Mutating a minibinder against UPF0301 protein C4519_20750

The target was the UPF0301 protein C4519_20750 from Desulfobacterales.

Target sequence: MMDEATSYLKGHFLMAMPALMDPNFRKSVTCISEHTGEGAVGIVLNQVHDGLNAAMVFDELGIACGRPAETIPIHIGGPVHSNQLFVLHGPPLDWGDSLRISENLALSNSREILEAIALMQGPQAFMISLGCAGWAPGQLEWEVSHNAWLVAPCDLDIIFKVPVENRWEIAIRNLGIDPGQLSDVAGYA

Starting binder sequence: MLTFKEQIREMRRMLAEQMKILKEEYDRLKAEAGGDDEEEEMRIVQEIMAKRSEMDKELFANQ

Here is the predicted structure of the unmutated complex.
Amino acid sequence: MMDEATSYLKGHFLMAMPALMDPNFRKSVTCISEHTGEGAVGIVLNQVHDGLNAAMVFDELGIACGRPAETIPIHIGGPVHSNQLFVLHGPPLDWGDSLRISENLALSNSREILEAIALMQGPQAFMISLGCAGWAPGQLEWEVSHNAWLVAPCDLDIIFKVPVENRWEIAIRNLGIDPGQLSDVAGYA
Amino acid sequence: MLTFKEQIREMRRMLAEQMKILKEEYDRLKAEAGGDDEEEEMRIVQEIMAKRSEMDKELFANQ
């Protein structure tokens, strides 16, 4: 249950409870980039687009590329604005139209940061996604208060270093929770 | 390309009706269950989250 002091979740992870079997949420980890009384925005961290990499994106956008971008995955950040690119990244944090999430984390969607990344002149730590997740006013609070999500402060190593397939489990374990324990609590296998 | 502020505003408009629908469905399912059974509450929440996900998919299919 959320604290009466209205604790907004910008700069936190949401980890889907195992009971959420819906394909969009199943074992998802989401970084909340904005959360106010007017709603929330997040980027799913552990879903990758099968047929797309950054080289294809840079080529489609006409962005000159001076790096081996075929190895840079494109994440599926959520269903909202699914044809828009978002970059979750470390310093430098200001790329014009950037949302500052914490001291060392920002979300940007400008051509400028994509061009910089393509030329190895951008943030050293980054991940690129198509789309984002969204919550209406009061919706995230309702979902958390009804135990749909576990919540933890963002961990930059999970965003930028932990392999995609391990992010949910590691985020849970960092809270001191055994993932199998969550399955027992939720009453399903 | 929309700015972040414009994207958030558009998202809010598209999602405004969702929360009302989800709360009404939750209240309906709670009334049908007739109690405070914790196992039944978890089932209801799972159903609401699945409905949310389906509504998201339908609402944003052409974004």

Every structure described here, and every gain, loss or lack of change in binding, was computed rather than measured.

The first trial was Arg12Tyr + Lys57Arg. Arg12, in the binder's first helix, had a salt bridge and a backbone hydrogen bond to target Glu38, while Lys57, in the second helix, had no steady partner. Predicted affinity increased, and this design became the incumbent. Tyr12 lay across target Glu38, Gly39 and Ala40 and hydrogen-bonded to Glu34, whereas Arg57 only grazed the target. A flat ring with a polar tip plausibly suited that patch of small residues, although the two mutations were not tested separately.

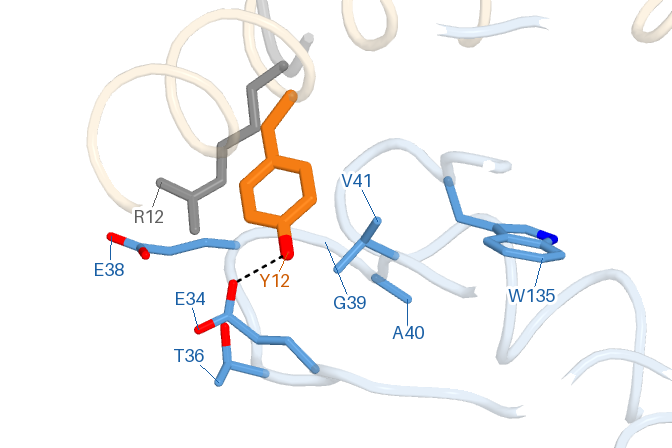
Arg12Tyr near target Glu34, Glu38, Gly39 and Ala40, with the old side chain in gray, the new one in orange and target residues in blue. Each close-up shows one of several predicted models, with close polar atoms joined by dashes; the description keeps to bonds found in a majority of the models.

Trial 2, Met49Tyr, changed a second-helix residue nestled among target Leu20, Glu143, Ala148 and Trp149. The modelled interaction got much weaker. Tyr49 lay against target Met21 and Asp22 instead, and binder Val45, Ile48 and Arg52 each lost packing. The rigid ring probably could not fit where the flexible methionine had.

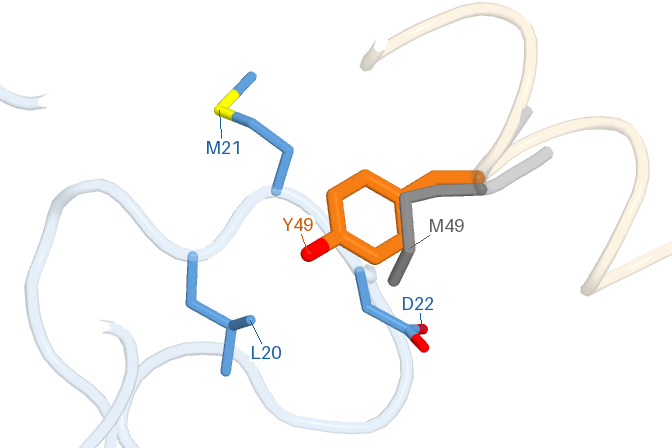
Met49Tyr near target Leu20, Met21 and Asp22, with the old binder laid onto the new pose.

Trial 3 was Thr3Asp + Tyr12Phe. Thr3, in the binder's opening loop, brushed target Asp97, and Tyr12 held the hydrogen bond to target Glu34. Predicted affinity was lower than the incumbent's. Phe12 kept the packing but lacked the hydroxyl for that bond, and Asp3 put a negative charge beside target Asp97. Either could have been responsible.

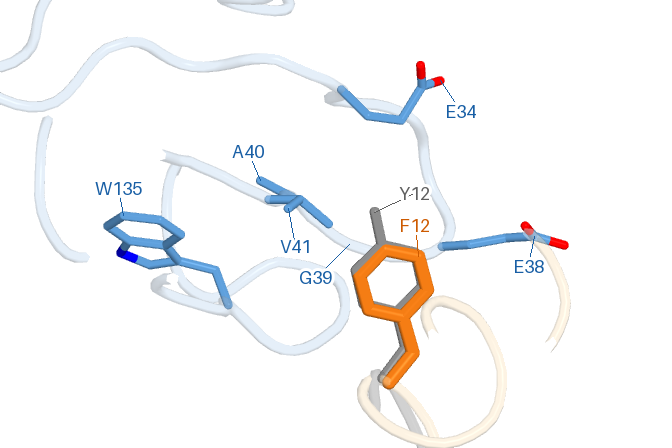
Tyr12Phe beside target Glu34, Glu38, Gly39, Ala40 and Val41.

Trial 4 combined Phe4Thr + Arg57His. Phe4, in the first helix, contacted target Phe86, Asp97, Leu99, Leu107, Ser108 and Asn109, while Arg57 skimmed target Asn24 and Pro79. The result was a poorer predicted binder. Thr4 reached only Leu99 of that patch, and His57 stayed peripheral. Uncovering a largely hydrophobic site seemed the likelier cause.

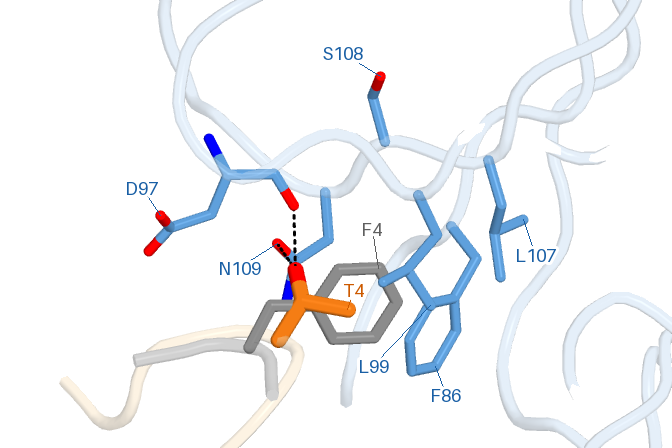
Phe4Thr among target Phe86, Asp97, Leu99 and Leu107.

Trial 5, Phe4Leu + Met49His, replaced the ring on the target's Phe86 patch and the methionine beside its Trp149. Predicted affinity decreased sharply. Leu4 retained much of the ring's packing, while His49 kept target Leu20 and Glu143 but lost Ala148 and Trp149. Tyr49 had lost those too, which suggested that they mattered, though Leu4 may have shared the blame.

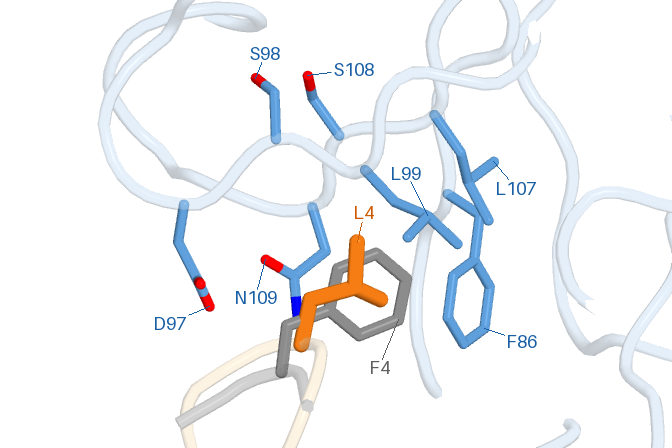
Phe4Leu among target Phe86, Leu99, Leu107 and Asn109.

Trial 6 was Gln7Ser + Arg57Val. Gln7, in the first helix, hydrogen-bonded to target Gln84, and Arg57 sat at the interface's edge. Predicted affinity was about the same, so the incumbent stayed. Ser7 merely brushed target His81, Val57 remained marginal, and binder Lys5 gained a salt bridge to target Asp97. The glutamine's bond was apparently dispensable or compensated for.

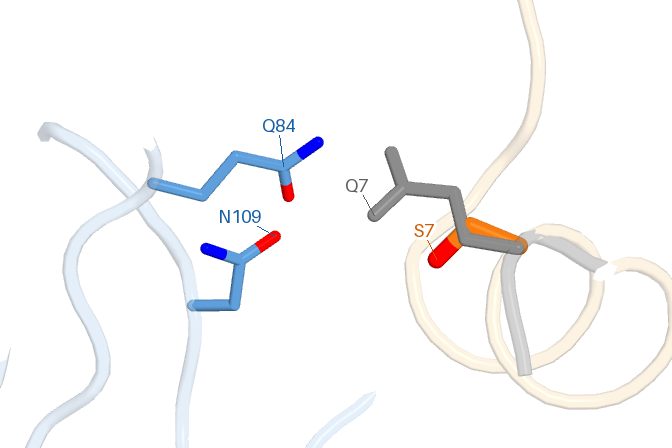
Gln7Ser with target Gln84 and Asn109.

In trial 7, Met19Lys replaced a first-helix residue resting on target Ala136 and Gln139. The modelled interaction was about as strong as before. Lys19 still touched target Ala136 and hydrogen-bonded to the backbone of Pro137, perhaps an even trade. It was not kept.

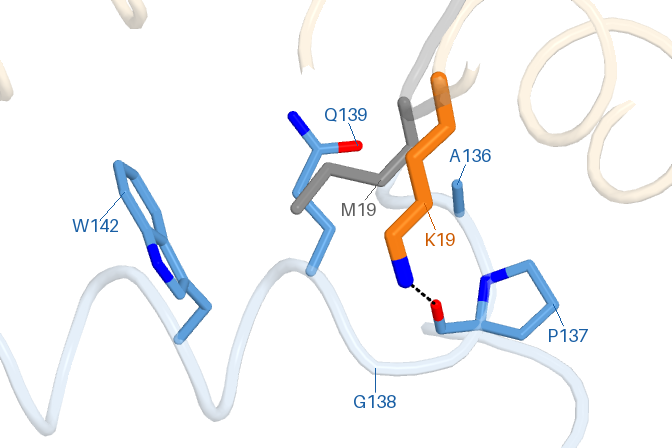
Met19Lys near target Ala136, Pro137 and Gln139.

Trial 8, Tyr12Met, changed only the tyrosine bonded to target Glu34. This was predicted to weaken binding. Met12 still covered target Glu38, Gly39 and Ala40 but lost the hydrogen bond. Since Phe12 had the same shortcoming, the hydroxyl probably contributed something that packing alone could not.

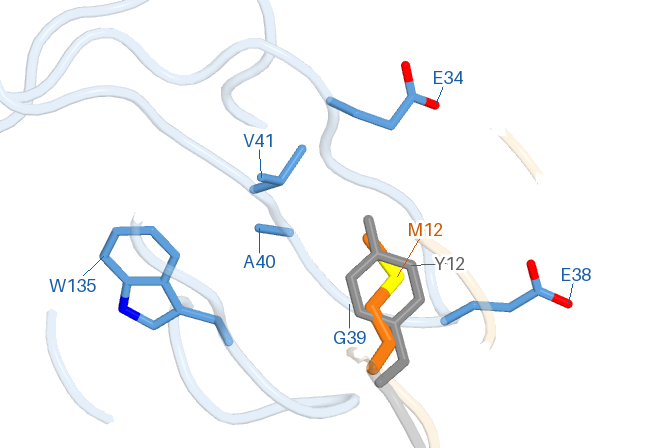
Tyr12Met beside target Glu34, Glu38, Gly39 and Ala40.

Trial 9 was Thr3Lys, at the loop position lightly touching target Asp97. Predicted affinity hardly moved, and Thr3 stayed. Lys3 found no stable contact, so a nearby opposite charge was evidently not enough to make a salt bridge.

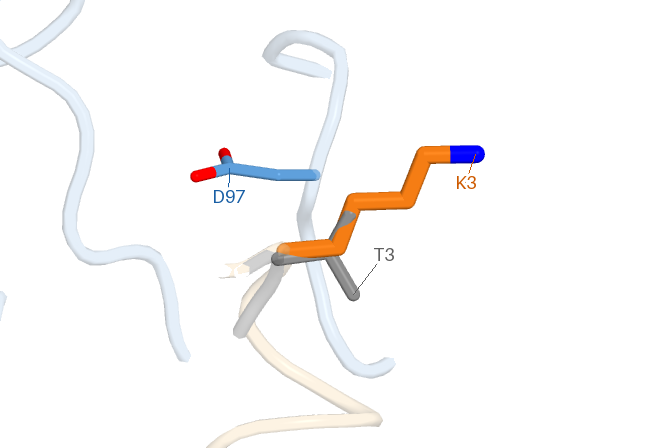
Thr3Lys with target Asp97.

Trial 10 was Arg52Lys, in the second helix. Arg52 leaned on target Phe25, hydrogen-bonded to the Gly134 backbone and formed a salt bridge with Glu143. Predicted affinity was higher, making this the new incumbent. Lys52 kept the backbone bond and lay against target Trp135 and Gln139, while binder Asp56 and Arg57 gained packing on target Val80 and Pro79, respectively. The slimmer side chain may have let the helix settle better, outweighing the lost salt bridge.

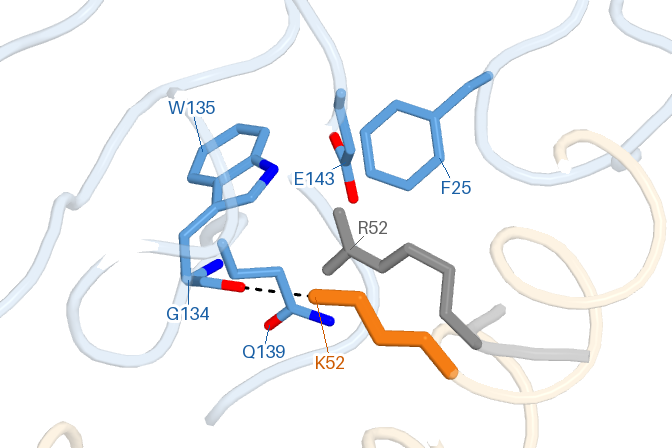
Arg52Lys among target Phe25, Gly134, Trp135, Gln139 and Glu143.

Trial 11, Tyr26Asn + Asp56Ala, shortened a side chain on each helix. Tyr26 rested on target Trp142, and Asp56 on target Pro79 and Val80. This was a far poorer predicted binder. Both replacements scarcely reached the target, and binder Lys52 and Ser53 lost their hydrogen bonds to target Gly134 and Asn24, respectively. The second helix seemed to have lost support, but the cost could not be assigned to either mutation.

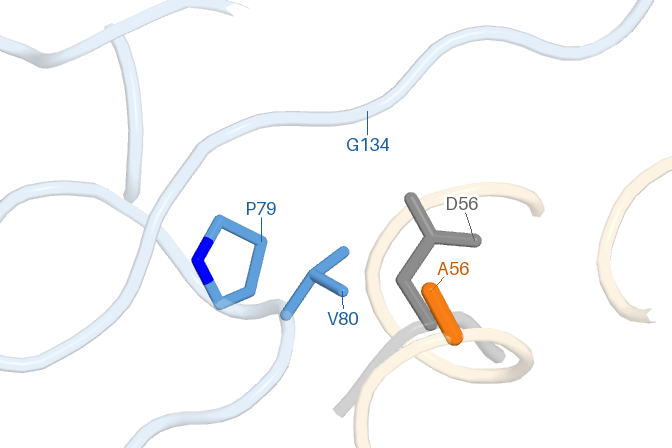
Asp56Ala near target Pro79, Val80 and Gly134.

Trial 12 made Arg9Leu + Ala16Ser in the first helix. Arg9 had a salt bridge to target Glu38, and Ala16 just reached target Ala136 and Pro137. Predicted binding was essentially unchanged, and neither mutation was kept. Leu9 replaced the bridge with packing, and Ser16 stayed marginal. New contacts from binder Tyr12 may have offset hydrogen bonds lost at target Asp97.

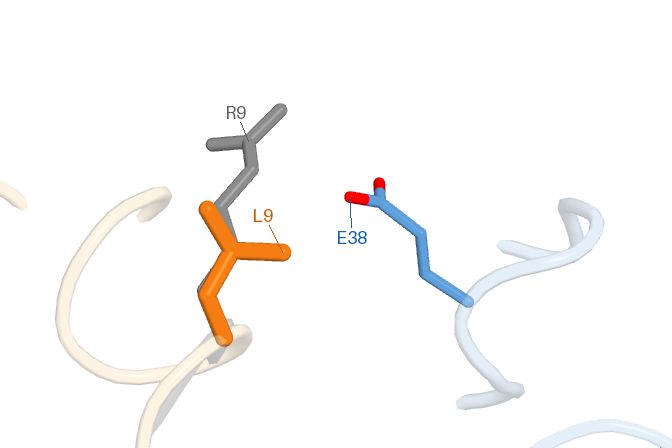
Arg9Leu with target Glu38.

Trial 13, Ala50Lys, altered a second-helix residue lying against target Asp22. It left predicted affinity level with the incumbent's and was dropped. Lys50 made only glancing contact with that aspartate, so its charge probably added little.

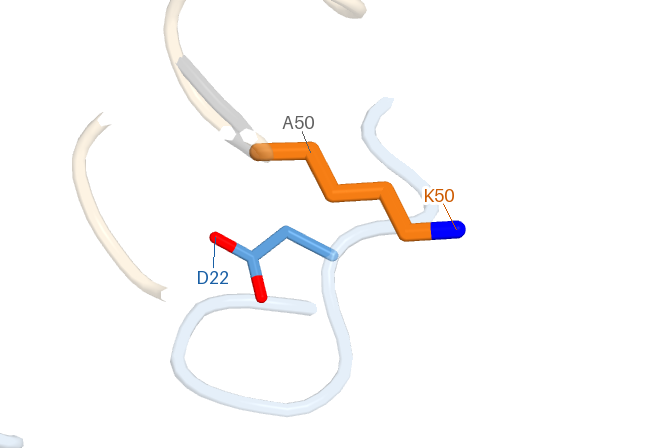
Ala50Lys with target Asp22.

Trial 14 was Val45Ile + Gln46Tyr, both in the second helix. Val45 touched target Trp142 and His146, and Gln46 touched target Ala19. The modelled interaction got neither clearly stronger nor weaker, and the incumbent remained. Ile45 kept the same partners and Tyr46 added target Leu20 and Ala148, but packing lost by binder Ile48 and Arg57 may have cancelled any benefit.

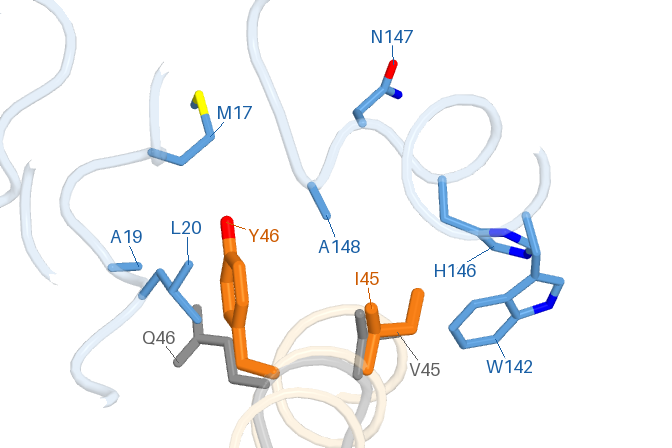
Val45Ile + Gln46Tyr near target Ala19, Leu20, Trp142, His146 and Ala148.

Trial 15 was Arg9Lys + Gln63Asp. Arg9 paired with target Glu38, and Gln63, at the binder's C-terminus, hydrogen-bonded to target His81 and Asn83. Predicted affinity showed no real change, and the pair was not adopted. Both new residues were left with faint contacts, suggesting that those polar interactions had been worth little.

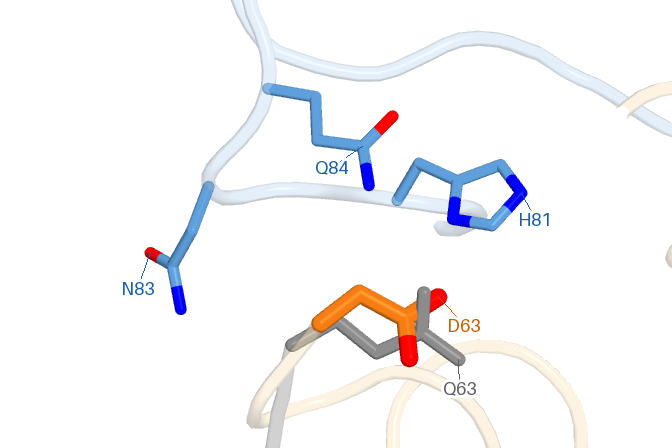
Gln63Asp near target His81, Asn83 and Gln84.

Trial 16 was Met19Phe + Val45Met. Met19 sat on target Ala136 and Gln139, and Val45 on target Trp142 and His146. The pair was predicted to strengthen binding and was carried forward. Both positions kept their partners, with Phe19 adding target Gly138 and Trp142, and Met45 adding target Glu143 and Ala148. Binder Lys23 also came against Trp142. Enclosing that target tryptophan more fully from both helices was a plausible explanation, though neither mutation was isolated.

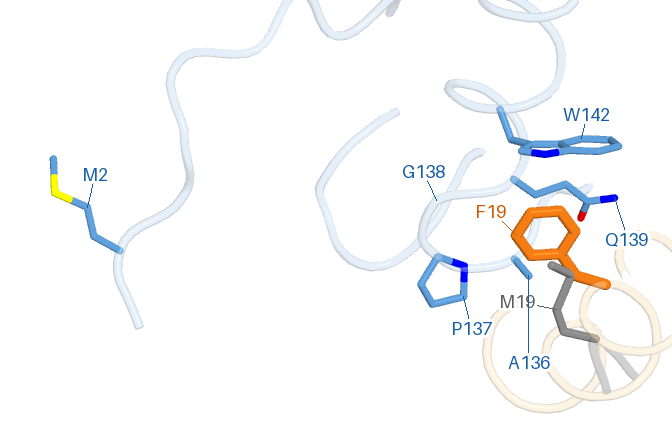
Met19Phe near target Ala136, Gly138, Gln139 and Trp142.

The best design overall carried Arg12Tyr + Met19Phe + Val45Met + Arg52Lys + Lys57Arg. Its predicted affinity was far higher than the starting design's, and its interface was modelled with confidence.

Final binder sequence: MLTFKEQIREMYRMLAEQFKILKEEYDRLKAEAGGDDEEEEMRIMQEIMAKKSEMDRELFANQ

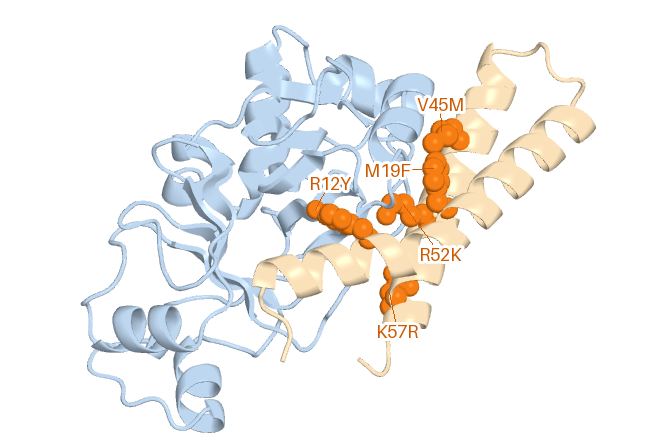
The whole final complex, with the target in pale blue, the binder in pale orange and side chains that differ from the start as orange spheres.

Against this target, the predictions favored broad hydrophobic packing with a few well-placed hydrogen bonds. On the binder's first helix, that meant a large aromatic at position 4 for target Phe86, Leu99 and Leu107, and a tyrosine at 12 to reach target Glu34. On the second, it meant a flexible methionine at 49 against target Ala148 and Trp149, and lysine over arginine at 52 for the target's Gly134 backbone. Around target Trp142 they favored the larger nonpolar pair of binder Phe19 and Met45.

The predictions argued against putting a polar ring at binder position 49, giving up the hydroxyl at 12, or shortening Tyr26 and Asp56 together, and probably against shrinking Phe4. The substitutions tried at 7, 9, 16 and 63 were tolerated, and lysines placed near target acids at 3 and 50 brought no predicted gain.